Engineer: The target is the C-terminal domain-containing protein of the large ribosomal subunit protein bL12 family from Planctomycetota, possibly just one domain of it.

Target sequence: MRRSPVVRDDSRLERKLDLLLNHLQIGMNEGVNDRIRELMKSGDKLGAIKLYRERTGAGLKEAKDYVEQLSE

Starting binder, a 93-residue minibinder: SPNEIFRLILIADGKTVRVETDDEDELMDIIRDLLEKNGVDASDTAVLMVALVILDNPNVDRIVTLPDGSRVRVKVVRKGNTKTVTLTILKPQ

What does the site look like?

Analyst: It is mostly helical. The target's L46, I49 and L60 form a hydrophobic patch among the positive K45, K50, R53, K61 and K64, with E62 and the loop residue G59 nearby. The binder's first helix brings E24, D25 and M28 to the site, and its second brings T45, L48, M49, L52, L55 and D56. All structures and binding outcomes here are computed, not measured.

Engineer: What happens to binding when the binder carries E to K at position 24?

Analyst: Predicted binding deteriorates sharply. The binder's E24, in the first helix, rests against the target's K61 and hydrogen bonds to its backbone. The mutant has no reliable pose, plausibly because lysine cannot accept that bond and brings positive charge to a positive surface.

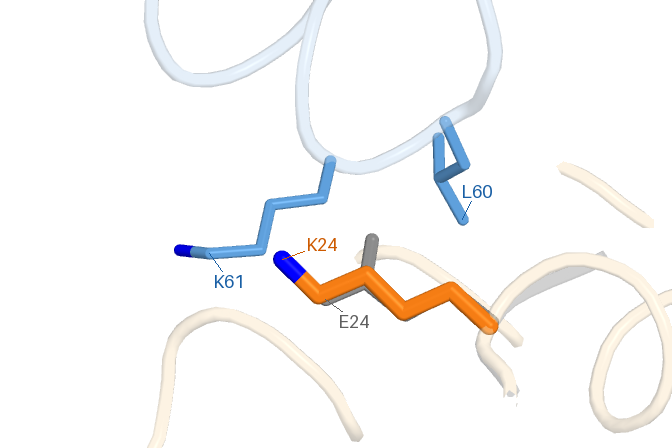
E to K at position 24, overlaid on the earlier pose near target L60 and K61, with the old side chain gray, the new one orange and target residues blue. The close-ups each come from a single predicted structure, whose polar contacts are dashed; a bond that most other predictions lack is treated as absent in the text.

Engineer: Does binding get worse or better with D to R at position 56?

Analyst: Much worse, by prediction. D56, in the binder's second helix, forms salt bridges with the target's K45 and K64, though it also lies near the like-charged E68. The mutant finds no convincing placement. Arginine probably turns the attraction to those lysines into repulsion.

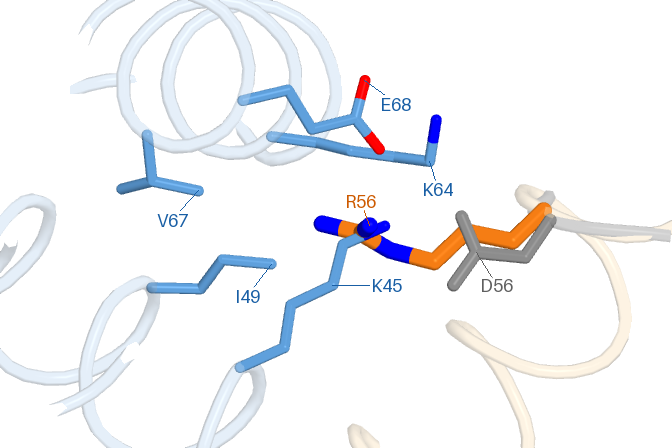
D to R at position 56, overlaid on the earlier pose near target K45, K64 and E68.

Engineer: Would D to N at position 56 disrupt binding?

Analyst: Yes, severe disruption is predicted, and the pose is again uncertain. Asparagine has nearly the shape of aspartate but no charge, which suggests that the target's K45 and K64 need more than a polar neighbour.

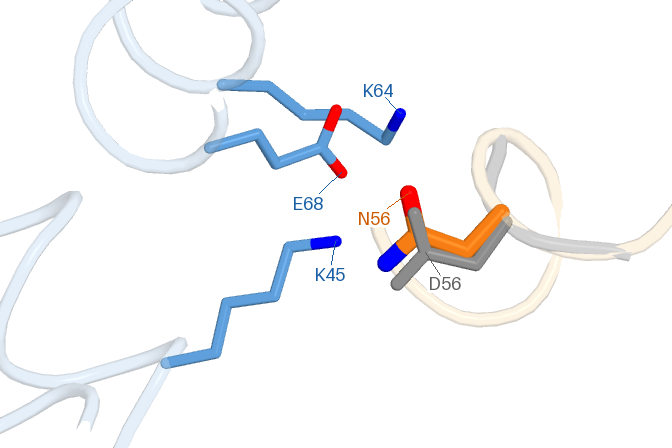
D to N at position 56, overlaid on the earlier pose near target K45, K64 and E68.

Engineer: Does D to A at position 56 make the binder stick better?

Analyst: No, predicted binding is far weaker, with no dependable pose. Alanine removes any repulsion from the target's E68, but it cannot form salt bridges, which appear to matter much more. The starting design remains the incumbent, the best so far.

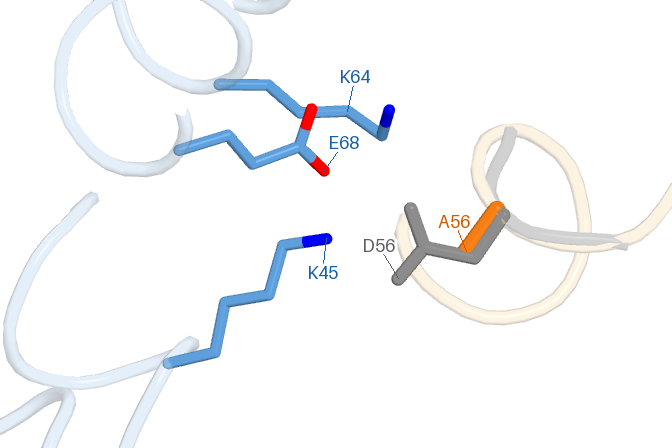
D to A at position 56, overlaid on the earlier pose near target K45, K64 and E68.

Engineer: What happens with M to V at position 28?

Analyst: Predicted binding stays about level. M28, in the binder's first helix, lies against the target's R53 and L60. Valine keeps only the L60 contact, while the binder's L48 now also reaches L60. Methionine's reach to R53 seems dispensable, but the substitution is not carried forward.

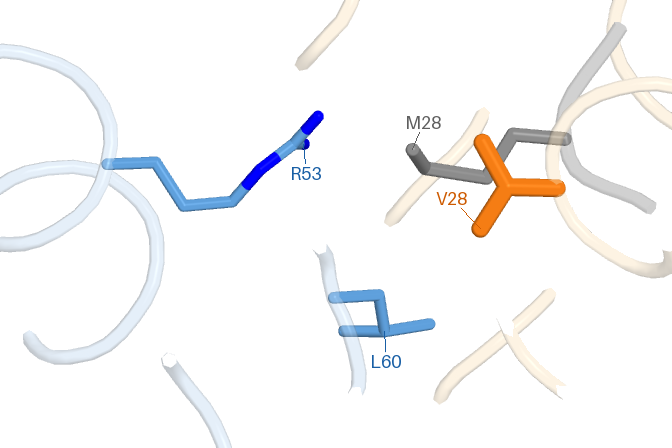
M to V at position 28, beside target R53 and L60.

Engineer: Is binding worse or better with M to A at position 28?

Analyst: Better, the prediction says. Alanine gives up the target's R53 and only grazes L60, while the binder's L48 gains contact with the target's I49. A very small side chain may let the neighbouring helix settle onto the hydrophobic patch. This mutant becomes the incumbent.

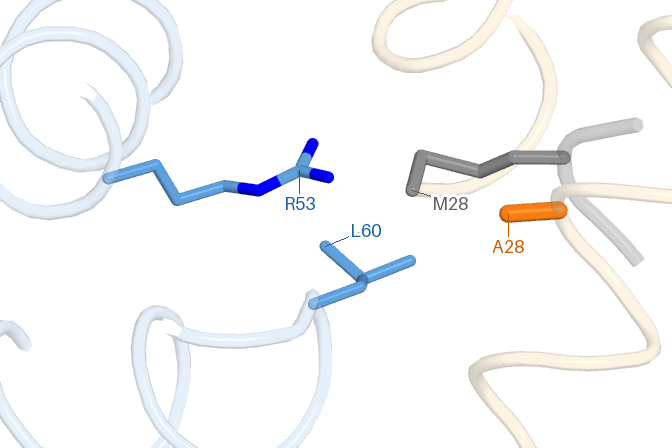
M to A at position 28, beside target R53 and L60.

Engineer: Would E to D at position 24 disrupt binding?

Analyst: Yes, it is expected to weaken binding. In the incumbent, E24 simply leans on the target's K61. Aspartate touches G59, L60 and K61 and hydrogen bonds to the backbone of L60 and K61, and the binder's L48 picks up L60. These added contacts do not explain the decline. E24 stays.

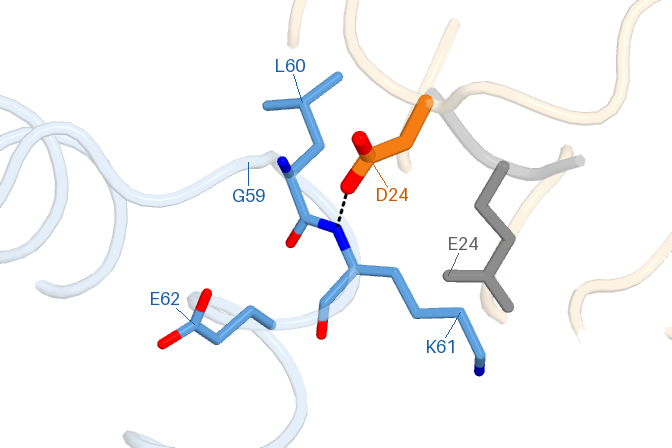
E to D at position 24, beside target G59, L60 and K61.

Engineer: Does D to S at position 25 give a tighter binder?

Analyst: No, predicted binding falls steeply. The binder's D25, in the first helix, sits against the target's G59 and hydrogen bonds to the backbone of L60. The mutant cannot be placed with confidence. Backbone amides at the start of a helix often favor a carboxylate, and neutral serine may be a poor replacement.

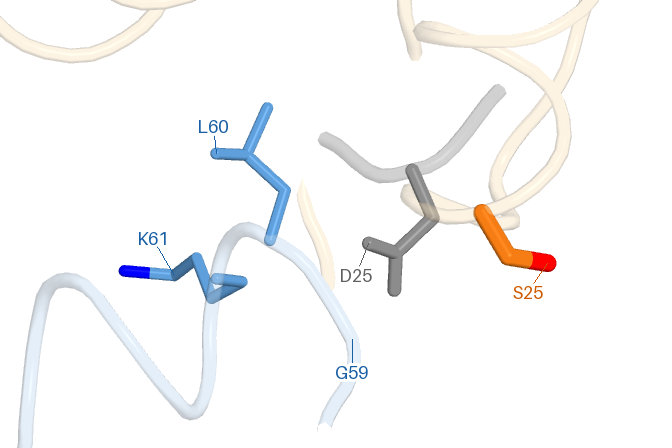
D to S at position 25, beside target G59, L60 and K61.

Engineer: What does L to H at position 48 do to binding?

Analyst: Modelled binding deteriorates greatly. L48, in the binder's second helix, nestles against the target's L46, I49 and K50. With histidine, no trustworthy pose emerges. A polar ring probably suits this greasy surface poorly.

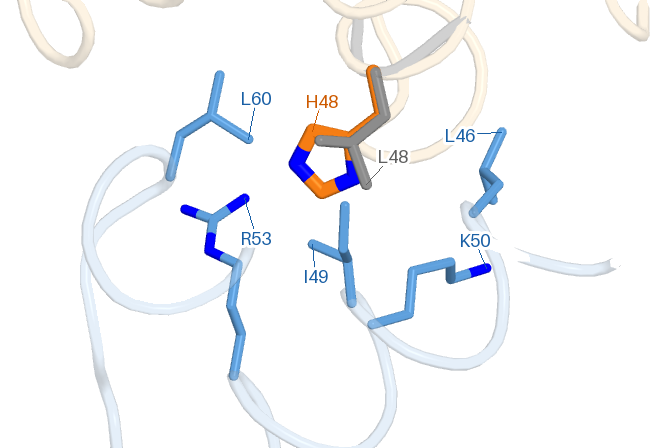
L to H at position 48, overlaid on the earlier pose near target L46, I49 and K50.

Engineer: Does M to V at position 49 make binding worse or better?

Analyst: Worse, as predicted. Both side chains touch the target's L46 from the binder's second helix, so the contacts do not account for the difference. Valine is shorter and less comfortable in a helix, and either could contribute. M49 stays.

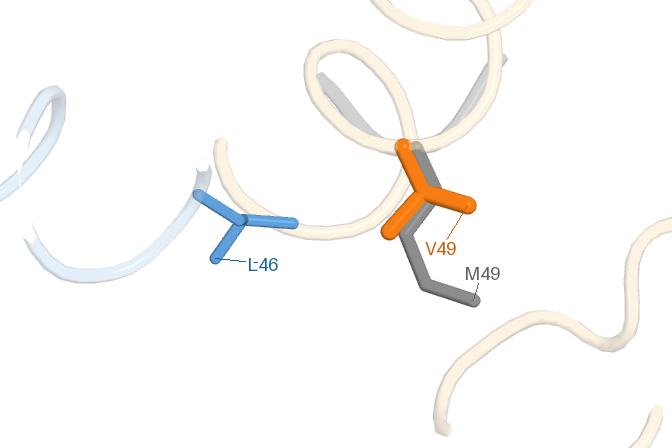
M to V at position 49, beside target L46.

Engineer: Would D to E at position 56 disturb binding?

Analyst: Yes, predicted binding is weaker, though the loss is smaller than with the earlier substitutions here. Glutamate lies against the target's K45 and keeps that salt bridge, but loses the one to K64 and remains near E68. Negative charge seems to preserve the pose, while aspartate's length lets it serve both lysines.

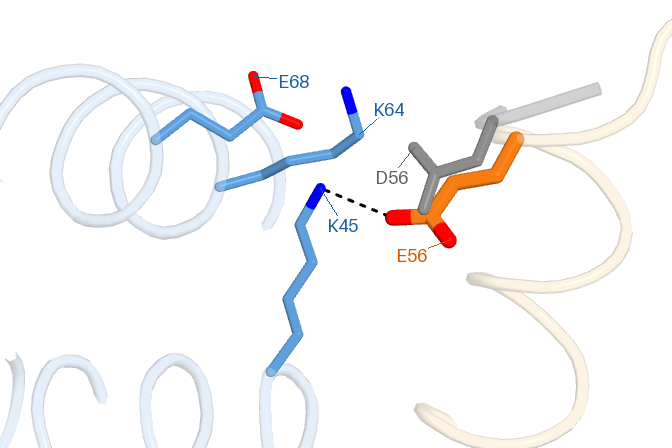
D to E at position 56, beside target K45, K64 and E68.

Engineer: Does D to E at position 44 help the binder stick?

Analyst: Yes, it improves predicted binding. D44, in the binder's second helix, has no lasting contact with the target. Glutamate reaches across to rest on the target's K50 and form a salt bridge with R53. The binder's A28 also now sits against L60, while its R32 comes near the like-charged R53. The longer reach likely outweighs that repulsion. This mutant is the new incumbent, carrying A28 and E44.

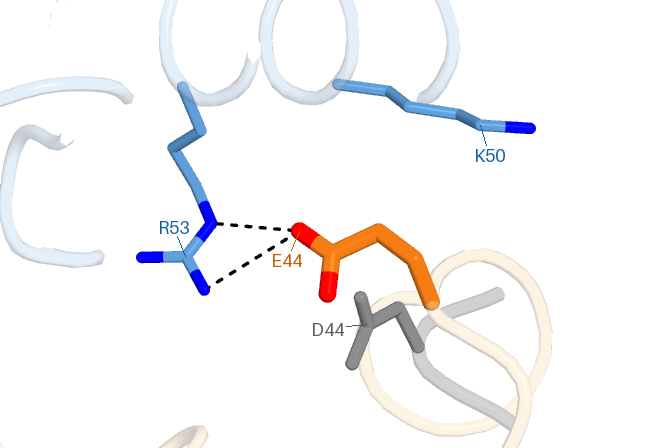
D to E at position 44, beside target K50 and R53.

Engineer: What happens when the binder carries D to Y at position 25?

Analyst: Predicted binding drops a long way. In this incumbent, D25 touches the target's G59 and hydrogen bonds to the backbone of K61 and E62. Tyrosine lies on A58 and G59 and hydrogen bonds to E62, but the pose shifts, with the binder's E24 now meeting G59 and bonding to the K61 backbone. Since small serine also fares badly, the missing carboxylate is a likelier common cause than bulk.

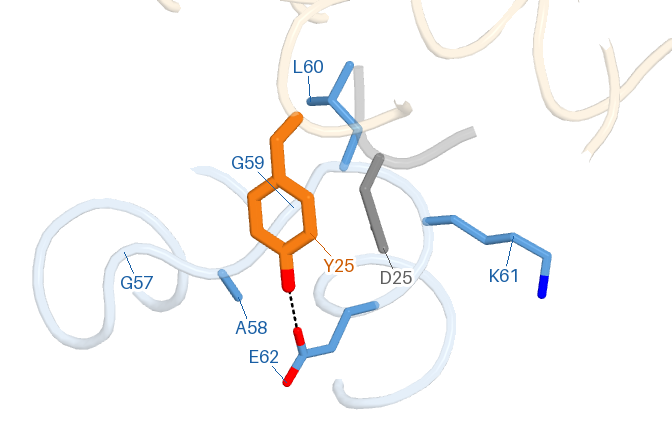
D to Y at position 25, beside target A58, G59, K61 and E62.

Engineer: Is L to E at position 48 worse or better for binding?

Analyst: Far worse, in the prediction. The leucine's contacts with the target's L46, I49 and K50 give way to an uncertain pose. Although lysine and arginine are nearby, both glutamate and histidine do poorly here, suggesting that this position needs a hydrophobic side chain.

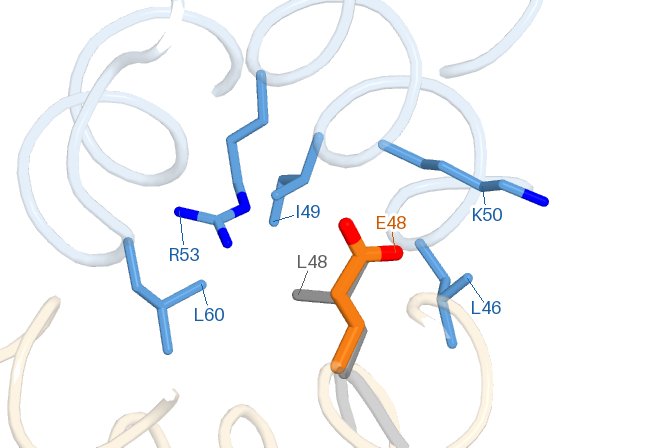
L to E at position 48, overlaid on the earlier pose near target L46, I49, K50 and R53.

Engineer: Would L to F at position 52 disrupt binding?

Analyst: Yes, weaker binding is expected. From the binder's second helix, phenylalanine touches the target's L46 and I49 just as leucine does. However, the binder's D56 loses its salt bridge with K45, along with its closeness to E68. The larger ring may nudge that aspartate out of place. L52 stays.

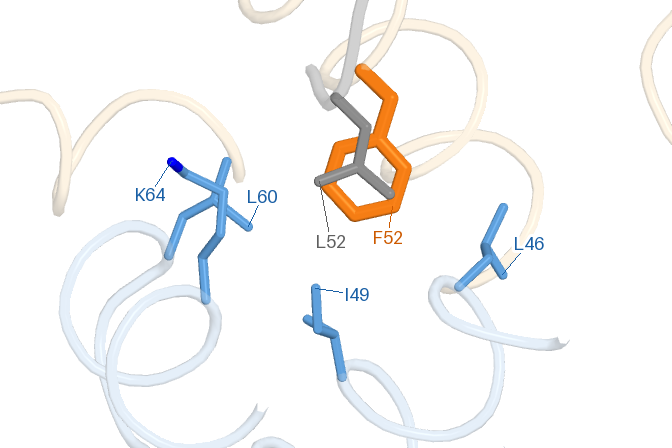
L to F at position 52, beside target L46 and I49.

Engineer: Does L to R at position 55 strengthen binding?

Analyst: No, predicted binding is much poorer. L55, in the binder's second helix, lies against the target's L60 and K64. The mutant has no settled pose, probably because arginine puts a long, positive side chain next to K64.

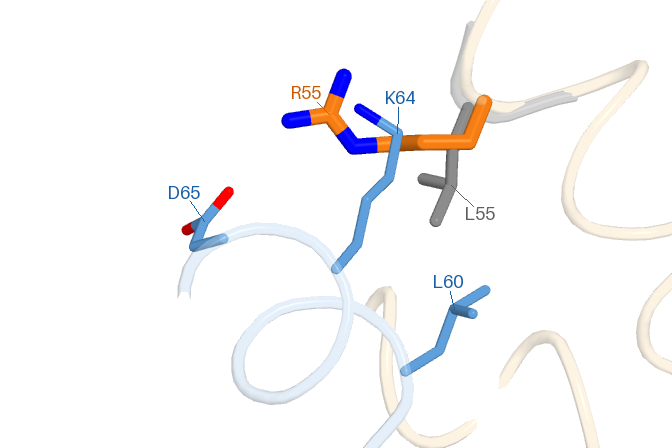
L to R at position 55, overlaid on the earlier pose near target L60, K64 and D65.

Engineer: What happens to binding with L to A at position 55?

Analyst: Predicted binding improves. Alanine keeps contact with the target's K64 but leaves L60, as does the binder's A28. Meanwhile, the binder's E24 gains a salt bridge with K64, and its L52 comes to rest against that lysine too. Removing bulk seems to give K64 room to meet these partners. This mutant becomes the incumbent.

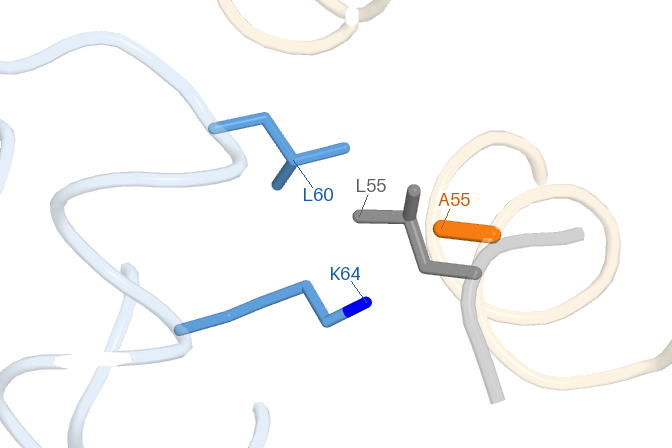
L to A at position 55, beside target L60 and K64.

Engineer: Which design is best overall?

Analyst: That last mutant, which combines M to A at position 28, D to E at position 44 and L to A at position 55. It is predicted to bind far better than the start, and its modelled interface is confident.

Final sequence: SPNEIFRLILIADGKTVRVETDDEDELADIIRDLLEKNGVDASETAVLMVALVIADNPNVDRIVTLPDGSRVRVKVVRKGNTKTVTLTILKPQ

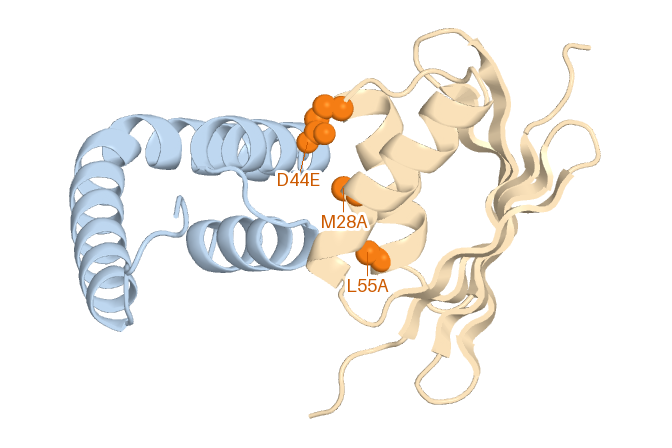
The whole final complex, with the target pale blue, the binder pale orange and the side chains that differ from the start as orange spheres.

Engineer: What does this target want from a binder?

Analyst: The predictions favor a hydrophobic centre edged with well-placed acids. The binder's L48, M49 and L52 cover the target's L46, with L48 and L52 also on I49. Its L27 touches L60 and its T45 hydrogen bonds to K50, though neither is varied here.

Among the acids, length matters as well as charge. Aspartate is favored at binder position 25, facing the backbone of target residues L60 to E62, and at 56, bridging K45 and K64. Glutamate is favored at 24, reaching K64, and at 44, reaching R53. At 28 and 55, alanine does best, apparently by leaving room for neighbouring contacts.

The predictions argue against positive charge at binder positions 24, 55 and 56, losing the carboxylate at 25 or 56, polar side chains at 48, valine at 49 and phenylalanine at 52.